# Nanobody variants against a Fusobacterium DNA glycosylase

The target was 8-oxoguanine DNA glycosylase/AP lyase from Fusobacterium nucleatum subsp. nucleatum.

Target sequence: MKKNEYFNEIEKIYKEMSSHFKERLKEFKNIWENGTNKDIHLELSFCILTPQSKALNAWQAITNLKKDDLIYNGKAEELVEFLNIVRFKNNKSKYLVELREKMMKDGEIITKDFFNTLPTVAEKREWIVKNIKGMSYKEASHFLRNVGFGENIAILDRHILRNLVKLEVIDELPKTLTPKLYLEIEEKMRDYCEFVKIPMDEMDLLLWYKEAGVIFK

Starting nanobody, numbered sequentially along the chain: QWQLVESGGGLVQAGGSLRLSCTASGFTLSFDVVGWYRQTAGNEREWVAFILINGTAKYADSVKGRFTISRDNAKNTVYLQMNSLKPEDTAVYYCATVDLAFMRSEDDFLYWGQGTPVTVSS

Predicted complex (target, then binder):
């Protein structure tokens, strides 16, 4: 492993912005610390809606479904009417209902309490991938980071993967991101972040901040 | 339902000032980055400034010292105060936003407003 020329830009941004990244990560941890079962359920449901869709539209859809408790009580046919702003609304409406059914006990949402029964972040992620339709490792990792469990996991979206190529952490973009390859790339990213002394969760935010700066050019 | 709307553009003489507004409706502005861009016909959009949720602001070299970006969370609004305007500042001005927590969509990295035209006459 080595620090290449592209890393010089990363290091400059980190020196300028690390306190902001730390503050943002604390806000994610506070979502779990202060969140109710319903609050955590909304965060999980949001991540079901994000694939192939604008994130702001996915969050707007969650906000609309929260009205009149539709996300907690509605049928798939009722939910779909509020999902026109996201892709794959017919499947996603069904996935939301199926998720709710797994997280309902005696008429109450138990999502936070349920995840507290899984002792590690890895076990939480594996359970999500195995049991929640519409959620692969990327979506599961996104959810876990958003509720403060992101310290040692990667969210390997296309943008992060491109940057891992530029940093020479991986040789090329994978054509297919299998579960095995996801975990292999995640371990390489973790090792690199230890080498350059930038925490993995801060590297994620930094690479997204850098992309916003490139777009701003 | 939700939208990002620019206003405050118009015609102004060189040396004058304008204040642009970017207002979010249908949700509270909580995005980590809100920025301003400008575009002239036939050219790519040029970055002008951004402001972070913590109030930190950054500016393109061409506008440093003349433009100031600020935010008012109570009004869900980000402002671009443009002073000492030059004919070269003539463009359509767009606001855009990024939320570092939410940006996992392959389909976009920024959400854009509709734009507000600014003309600076000599």
């Amino acid at each position: 492993m080595k620090k290449n020329e592209y890393f010089n830009e990363i290091e400059k941004i980190y020196k300028e912005m690390s306190s902001h990244f730390k503050e943002r990560l604390k806000e994610f941890k506070n979502i779990w610390e202060n969140g109710t079962n319903k609050d955590i359920h909304l965060e999980l449901s949001f991540c079901i809606l994000t694939p192939q869709s604008k994130a702001l539209n996915a969050w707007q859809a969650i906000t609309n479904l929260k009205k009149d408790d539709l996300i907690y009580n509605g049928k798939a046919e009722e939910l779909v009417e509020f999902l026109n702003i996201v892709r794959f609304k017919n499947n996603k409406s069904k996935y939301l209902v199926e998720l709710r059914e797994k997280m309902m006990k005696d008429g109450e949402i138990i999502t936070k309490d349920f995840f507290n029964t899984l002792p590690t972040v890895a076990e939480k992620r594996e359970w999500i991938v195995k049991n929640i339709k519409g959620m692969s490792y990327k979506e599961a990792s996104h959810f876990l980071r958003n509720v403060g469990f992101g310290e040692n996991i990667a969210i390997l979206d296309r943008h992060i993967l491109r940057n891992l190529v530029k940093l020479e952490v991986i040789d090329e973009l994978p054509k297919t991101l299998t579960p095995k390859l996801y975990l292999e790339i995640e371990e390489k990213m973790r090792d690199y972040c230890e080498f350059v002394k930038i925490p993995m969760d801060e590297m994620d935010l930094l690479l997204w901040y850098k992309e916003a700066g490139v777009i701003f050019k | 339902q939700w939208q990002l709307v620019e206003s405050g553009g118009g015609l102004v003489q060189a040396g004058g000032s304008l204040r642009l507004s970017c207002t979010a409706s249908g949700f509270t502005l909580s995005f980590d980055v809100v920025g301003w861009y400008r575009q002239t016909a036939g050219n790519e959009r040029e970055w002008v400034a951004f402001i972070l949720i913590n109030g930190t602001a950054k500016y393109a070299d061409s506008v440093k010292g003349r433009f100031t970006i600020s935010r008012d969370n109570a009004k869900n609004t980000v402002y671009l105060q443009m002073n000492s305007l030059k004919p070269e500042d003539t463009a359509v001005y767009y606001c855009a936003t990024v939320d570092l927590a939410f940006m996992r969509s392959e389909d976009d990295f920024l959400y854009w407003g509709q734009g507000t035209p600014v003309t600076v006459s000599s």

All structures and binding outcomes described here were computed, and none was measured in an assay.

## The CDR3 loop

Step 1 introduced S105→R/L110→M/Y111→I into the binder. S105 had hydrogen-bonded to the backbone of target S53, L110 had rested on target I215 and F216, and Y111 on target L56. Predicted affinity probably fell, and the edits were dropped. The variant could not be placed reliably on the target, so contacts offered no explanation.

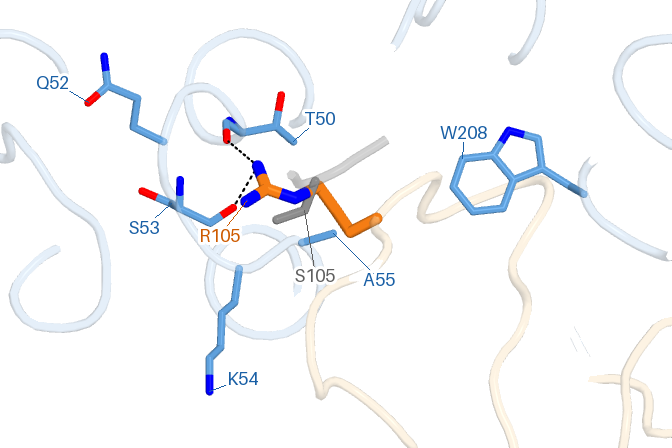
S105→R near target S53, K54 and W208, with the old side chain in gray, the new one in orange and target residues in blue. In every panel, a dashed line is a polar contact in that particular model; the text follows the consensus of the predictions, so the two can differ.

Step 2 made the single edit A101→D. The alanine had touched target F28 and formed a backbone hydrogen bond to target R145. Predicted affinity decreased sharply, and alanine was retained. No dependable binding geometry emerged, but a larger, charged side chain plausibly fitted poorly beside the aromatic ring.

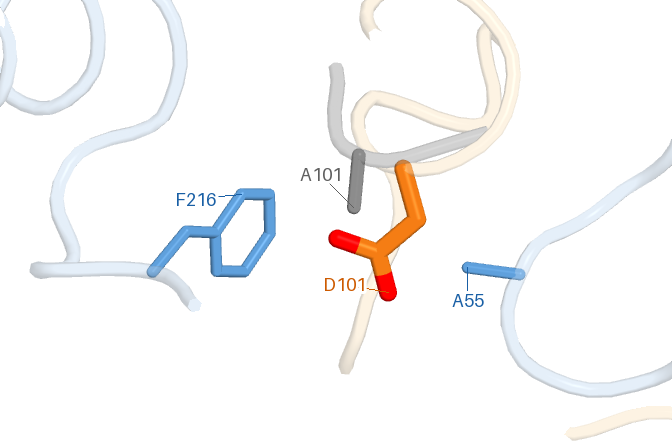
A101→D with target A55 and F216, the old binder overlaid on the new pose.

## The CDR1 edge

In step 3, F31→I replaced a residue with no stable target contact. Predicted affinity was essentially unchanged, and the edit was not kept. The isoleucine only grazed target R24, suggesting that neither hydrophobic side chain contributed much in this design.

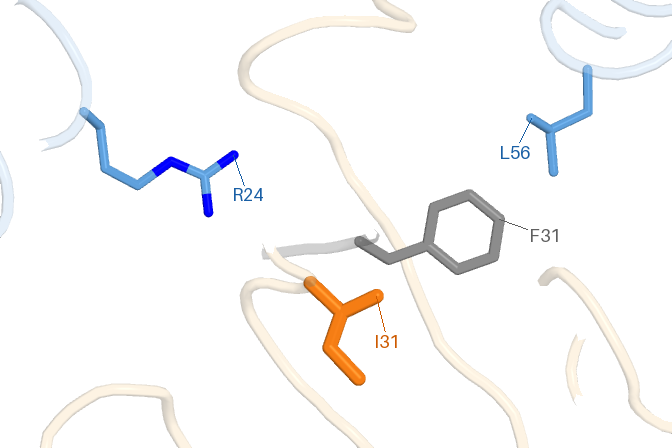
F31→I with target R24 and L56.

Step 4, F31→Y/M103→S, changed a CDR1 and a CDR3 residue, both without steady target contacts. The pair was disfavored by the calculation, leaving the start as the best design so far. The modelled pose was too uncertain to reveal why.

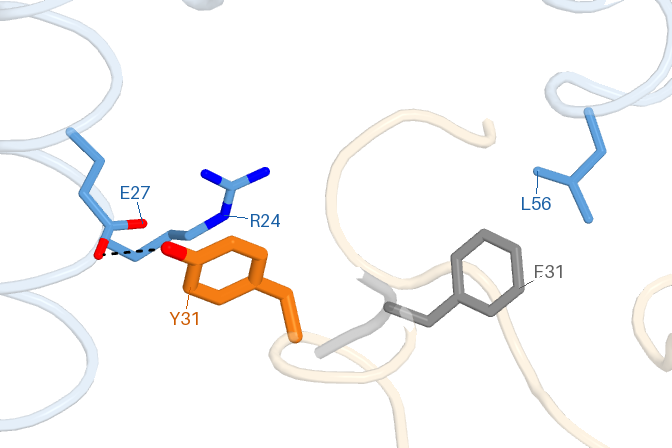
F31→Y with target R24, E27 and L56.

## CDR3 and its neighboring loops

Step 5 combined S30→K/N54→D/F102→R. S30 had lacked a steady partner, N54 in CDR2 had brushed target H20, and F102 had lain against target F46 and W59. Predicted affinity rose greatly, and all three edits were carried forward.

R102 formed a salt bridge with target E43, contacted target F28, W59 and N146, and made backbone hydrogen bonds to target H142 and N146. D54 settled against target M17 and H20, while K30 remained free. Arginine may suit this site because it can lie along aromatic rings while reaching a carboxylate, although its contribution was not isolated.

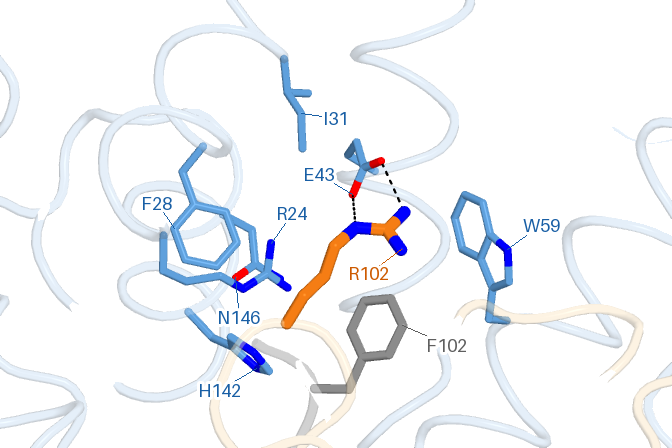
F102→R among target F28, E43, W59, H142 and N146.

Step 6 tested A96→I/L100→F/F109→Y. A96 had skimmed target F216, L100 had contacted target W208, Y209 and A212, and F109 had met target H159, W208 and I215. Predicted affinity held level, and the edits were set aside. I96 remained marginal, F100 reached target F21 and L205, and Y109 added a hydrogen bond to target E211. Losses elsewhere, including the bond from binder Y37 to the backbone of target F216, may have offset these gains.

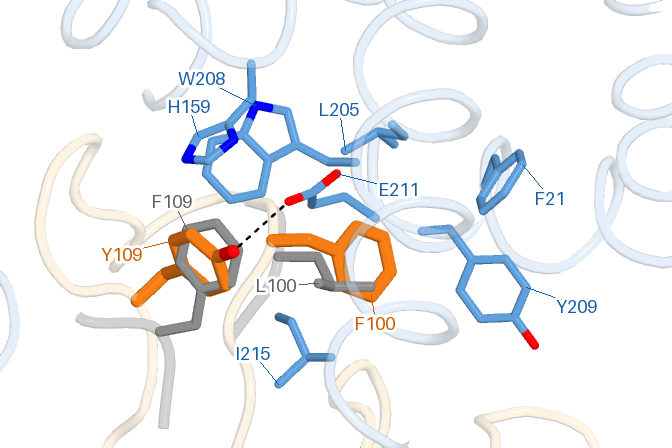
F109→Y and L100→F with target F21, L205, W208 and E211.

The edits in step 7 were F31→L/V33→I/L110→A. In the best design so far, F31 lay against target R24 and E27, V33 against target F216, and L110 against target I215 and F216. The calculation showed no clear preference, so nothing was carried forward. In a shifted pose, L31 lost its contacts, A110 only brushed target K54, and I33 added target Y209. The rearrangement may have compensated for the smaller side chains at 31 and 110.

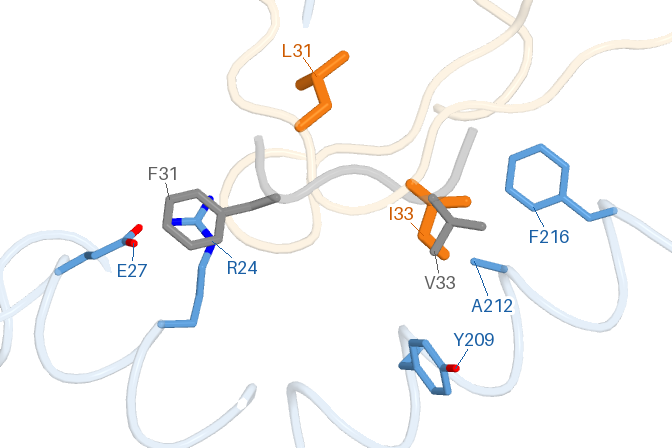
V33→I and F31→L with target R24, E27, Y209 and F216.

Step 8 applied F27→W/M103→V/R104→I. F27 had touched target L56, and M103 target F46 and W59. R104 had formed salt bridges with target D157 and D204 and contacted target I155 and W208, close to the like charge of target R145. Predicted affinity stayed about the same, and the edits were not adopted.

The pose moved, with W27 hydrogen-bonding to target Q60, V103 meeting target W208, and I104 meeting target T50 and H142. New contacts and relief of charge repulsion may have balanced the lost salt bridges.

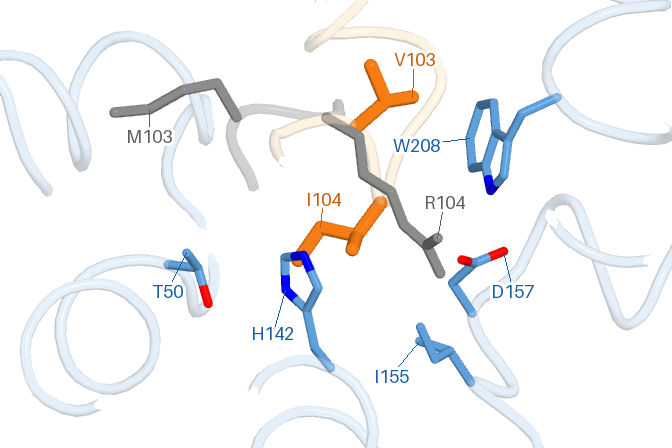
R104→I and M103→V with target T50, H142, D157 and W208, the old binder overlaid on the new pose.

## Around the target helix bearing R24, E27 and F28

Step 9 made F31→H/M103→S, replacing the phenylalanine beside target R24 and E27 and the methionine beside target F46 and W59. Predicted affinity increased, and this became the best design so far. H31 kept both neighbors and added a hydrogen bond to target E27, whereas S103 only lightly contacted target A55 and W208. A polar ring may suit this charged patch, but the two edits were not separated.

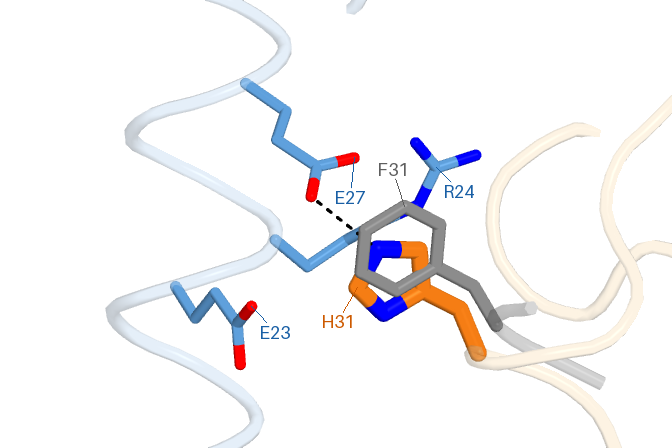
F31→H beside target E23, R24 and E27.

Step 10 introduced H31→F/V98→A/A101→G. H31 had bonded to target E27, V98 had touched target F216, and A101 had touched target F28. The calculation strongly disfavored the variant, which was discarded. F31 lay along target E23, R24 and E27 without the hydrogen bond, and A98 contacted target A212 and F216. G101 kept its backbone bond to target R145 but lost target F28. Poorer packing and a more flexible CDR3 may have contributed.

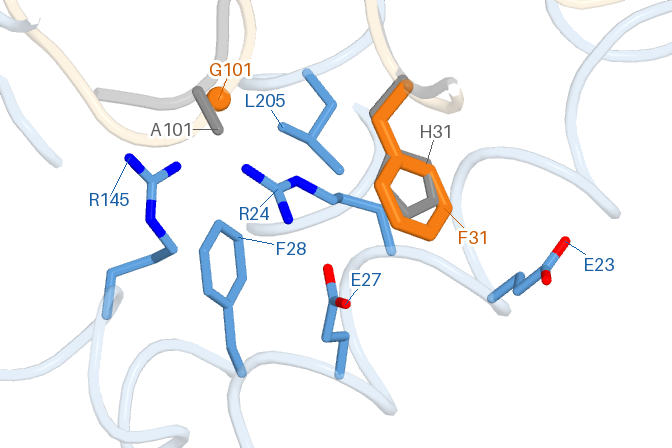
A101→G and H31→F with target R24, E27, F28 and R145.

Step 11 made only H31→F/A101→G, again changing the partners of target E27 and F28 but leaving binder V98 intact. Predicted affinity fell, and the pair was rejected. The side-chain hydrogen bond and the alanine's packing were again missing, although G101 made backbone bonds to target H142 and R145. The milder decline suggested that V98→A had added to the previous loss.

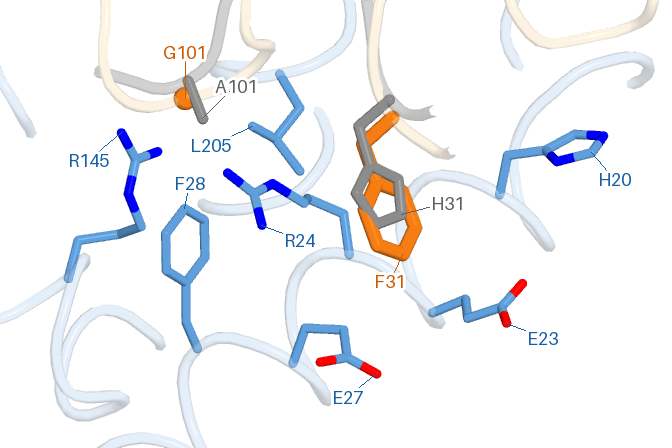
A101→G and H31→F with target H20, E27, F28 and R145.

## The target surface around Y209 and F216

Step 12 tested H31→Y/V33→I/L100→P. H31 had engaged target R24 and E27, V33 target A212 and F216, and L100 target Y209 and A212. There was little change in predicted affinity, and the edits were left behind. Y31 kept its neighbors without the hydrogen bond, I33 contacted target Y209 and F216, and P100 added target W208. Either the bond at position 31 was dispensable or the altered nonpolar packing made up for it.

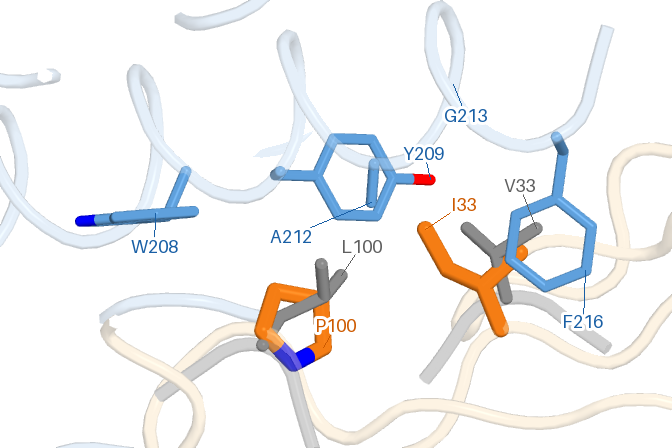
L100→P and V33→I with target W208, Y209, A212 and F216.

In step 13, L52→M changed a CDR2 residue that had rested on target Y209. The edit was favored by the calculation and was kept. Methionine preserved that contact and extended to target A212, probably because its longer, unbranched side chain could follow the hydrophobic surface more closely.

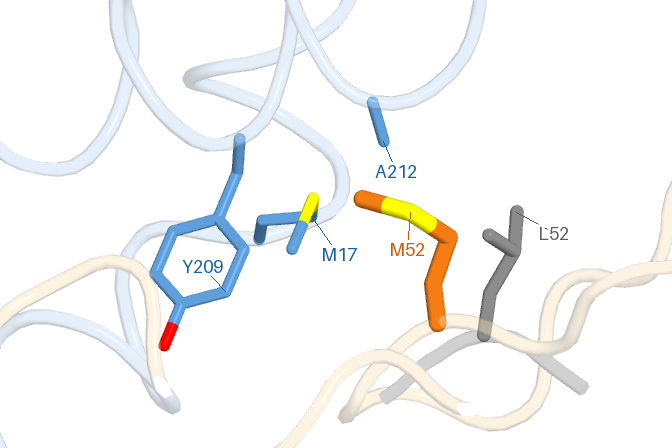
L52→M with target M17, Y209 and A212.

Step 14 combined G35→I/M52→K/R102→L. G35 had scarcely reached target F216, M52 had covered target Y209 and A212, and R102 had paired with target E43 beside target F46 and W59. Predicted affinity decreased, and none of the edits was retained.

I35 contacted target F216, but binder Y37 and W47 lost their packing against it. K52 kept methionine's partners and bonded to the backbone of target Y209, while L102 touched only target F28. The lost salt bridge and disturbed framework contacts were both plausible causes.

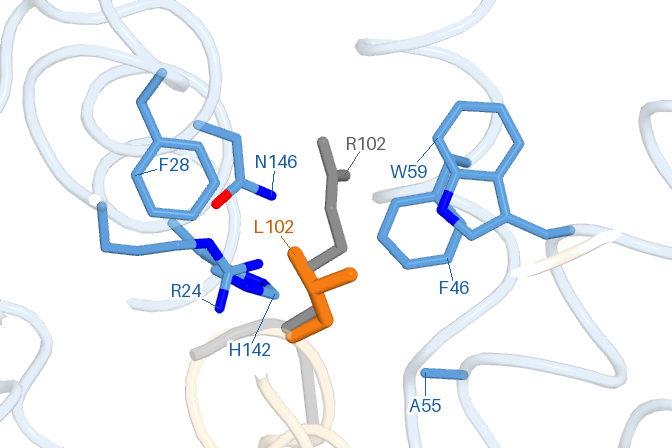
R102→L among target F28, F46, W59 and N146.

## CDR2 and CDR3 near target M17 and F28

Step 15 applied I53→Y/T97→W/A101→S. I53 had contacted target M17, T97 had grazed target L56, and A101 had sat against target F28. Predicted affinity fell steeply, and the edits were dropped. Y53 moved to target E23, R24 and E27 and bonded to the target backbone, W97 lay against target L56, and S101 added a hydrogen bond to target R24. These gains did not explain the result, although binder W2 lost target W59 and Q60, possibly displaced by the added bulk.

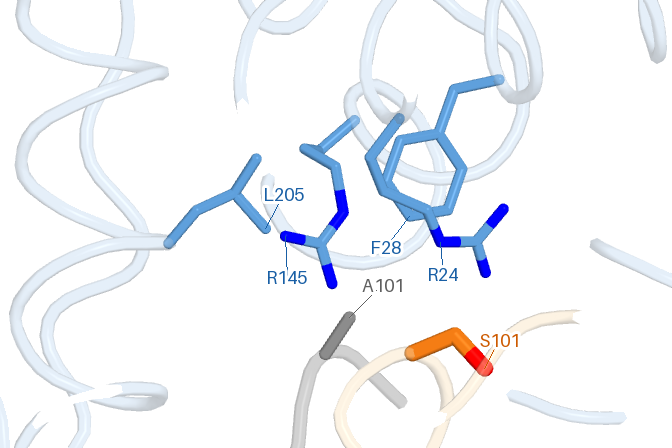
A101→S with target R24, F28, R145 and L205.

## The whole interface

The best design overall came from step 13 and carried S30→K/F31→H/L52→M/N54→D/F102→R/M103→S. Its predicted affinity was far above that of the start, and its interface was modelled with confidence.

Final sequence: QWQLVESGGGLVQAGGSLRLSCTASGFTLKHDVVGWYRQTAGNEREWVAFIMIDGTAKYADSVKGRFTISRDNAKNTVYLQMNSLKPEDTAVYYCATVDLARSRSEDDFLYWGQGTPVTVSS

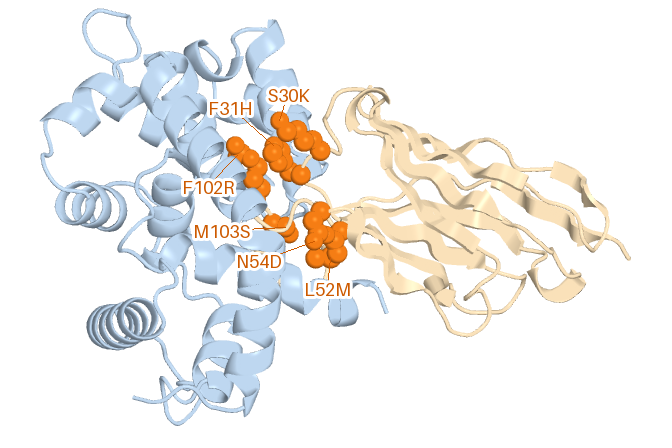
The final complex, with the target in pale blue, the binder in pale orange and side chains that differ from the start as orange spheres.

The predictions favored hydrophobic coverage of the target from W208 to F216, supplied by binder V33, Y37, W47, F50, M52, V98, L100, F109 and L110. Flexible methionine at 52 was the only gain traced to a single edit. Aromatic binder residues W2, F27 and Y111 covered a second patch at target L56.

Elsewhere, the favored design matched the target's charges. Binder R102 paired with target E43, D99 with target R24, D108 with target K54, and K30 and polar H31 with target E27. Binder R104 bridged target D157 and D204, although it was replaceable in one combination.

The calculations favored keeping alanine at 101, since aspartate alone was strongly disfavored and every combination containing glycine or serine there also lost predicted affinity. With less certainty, they argued against shrinking V98, placing leucine at 102, or adding large aromatics at 53 and 97.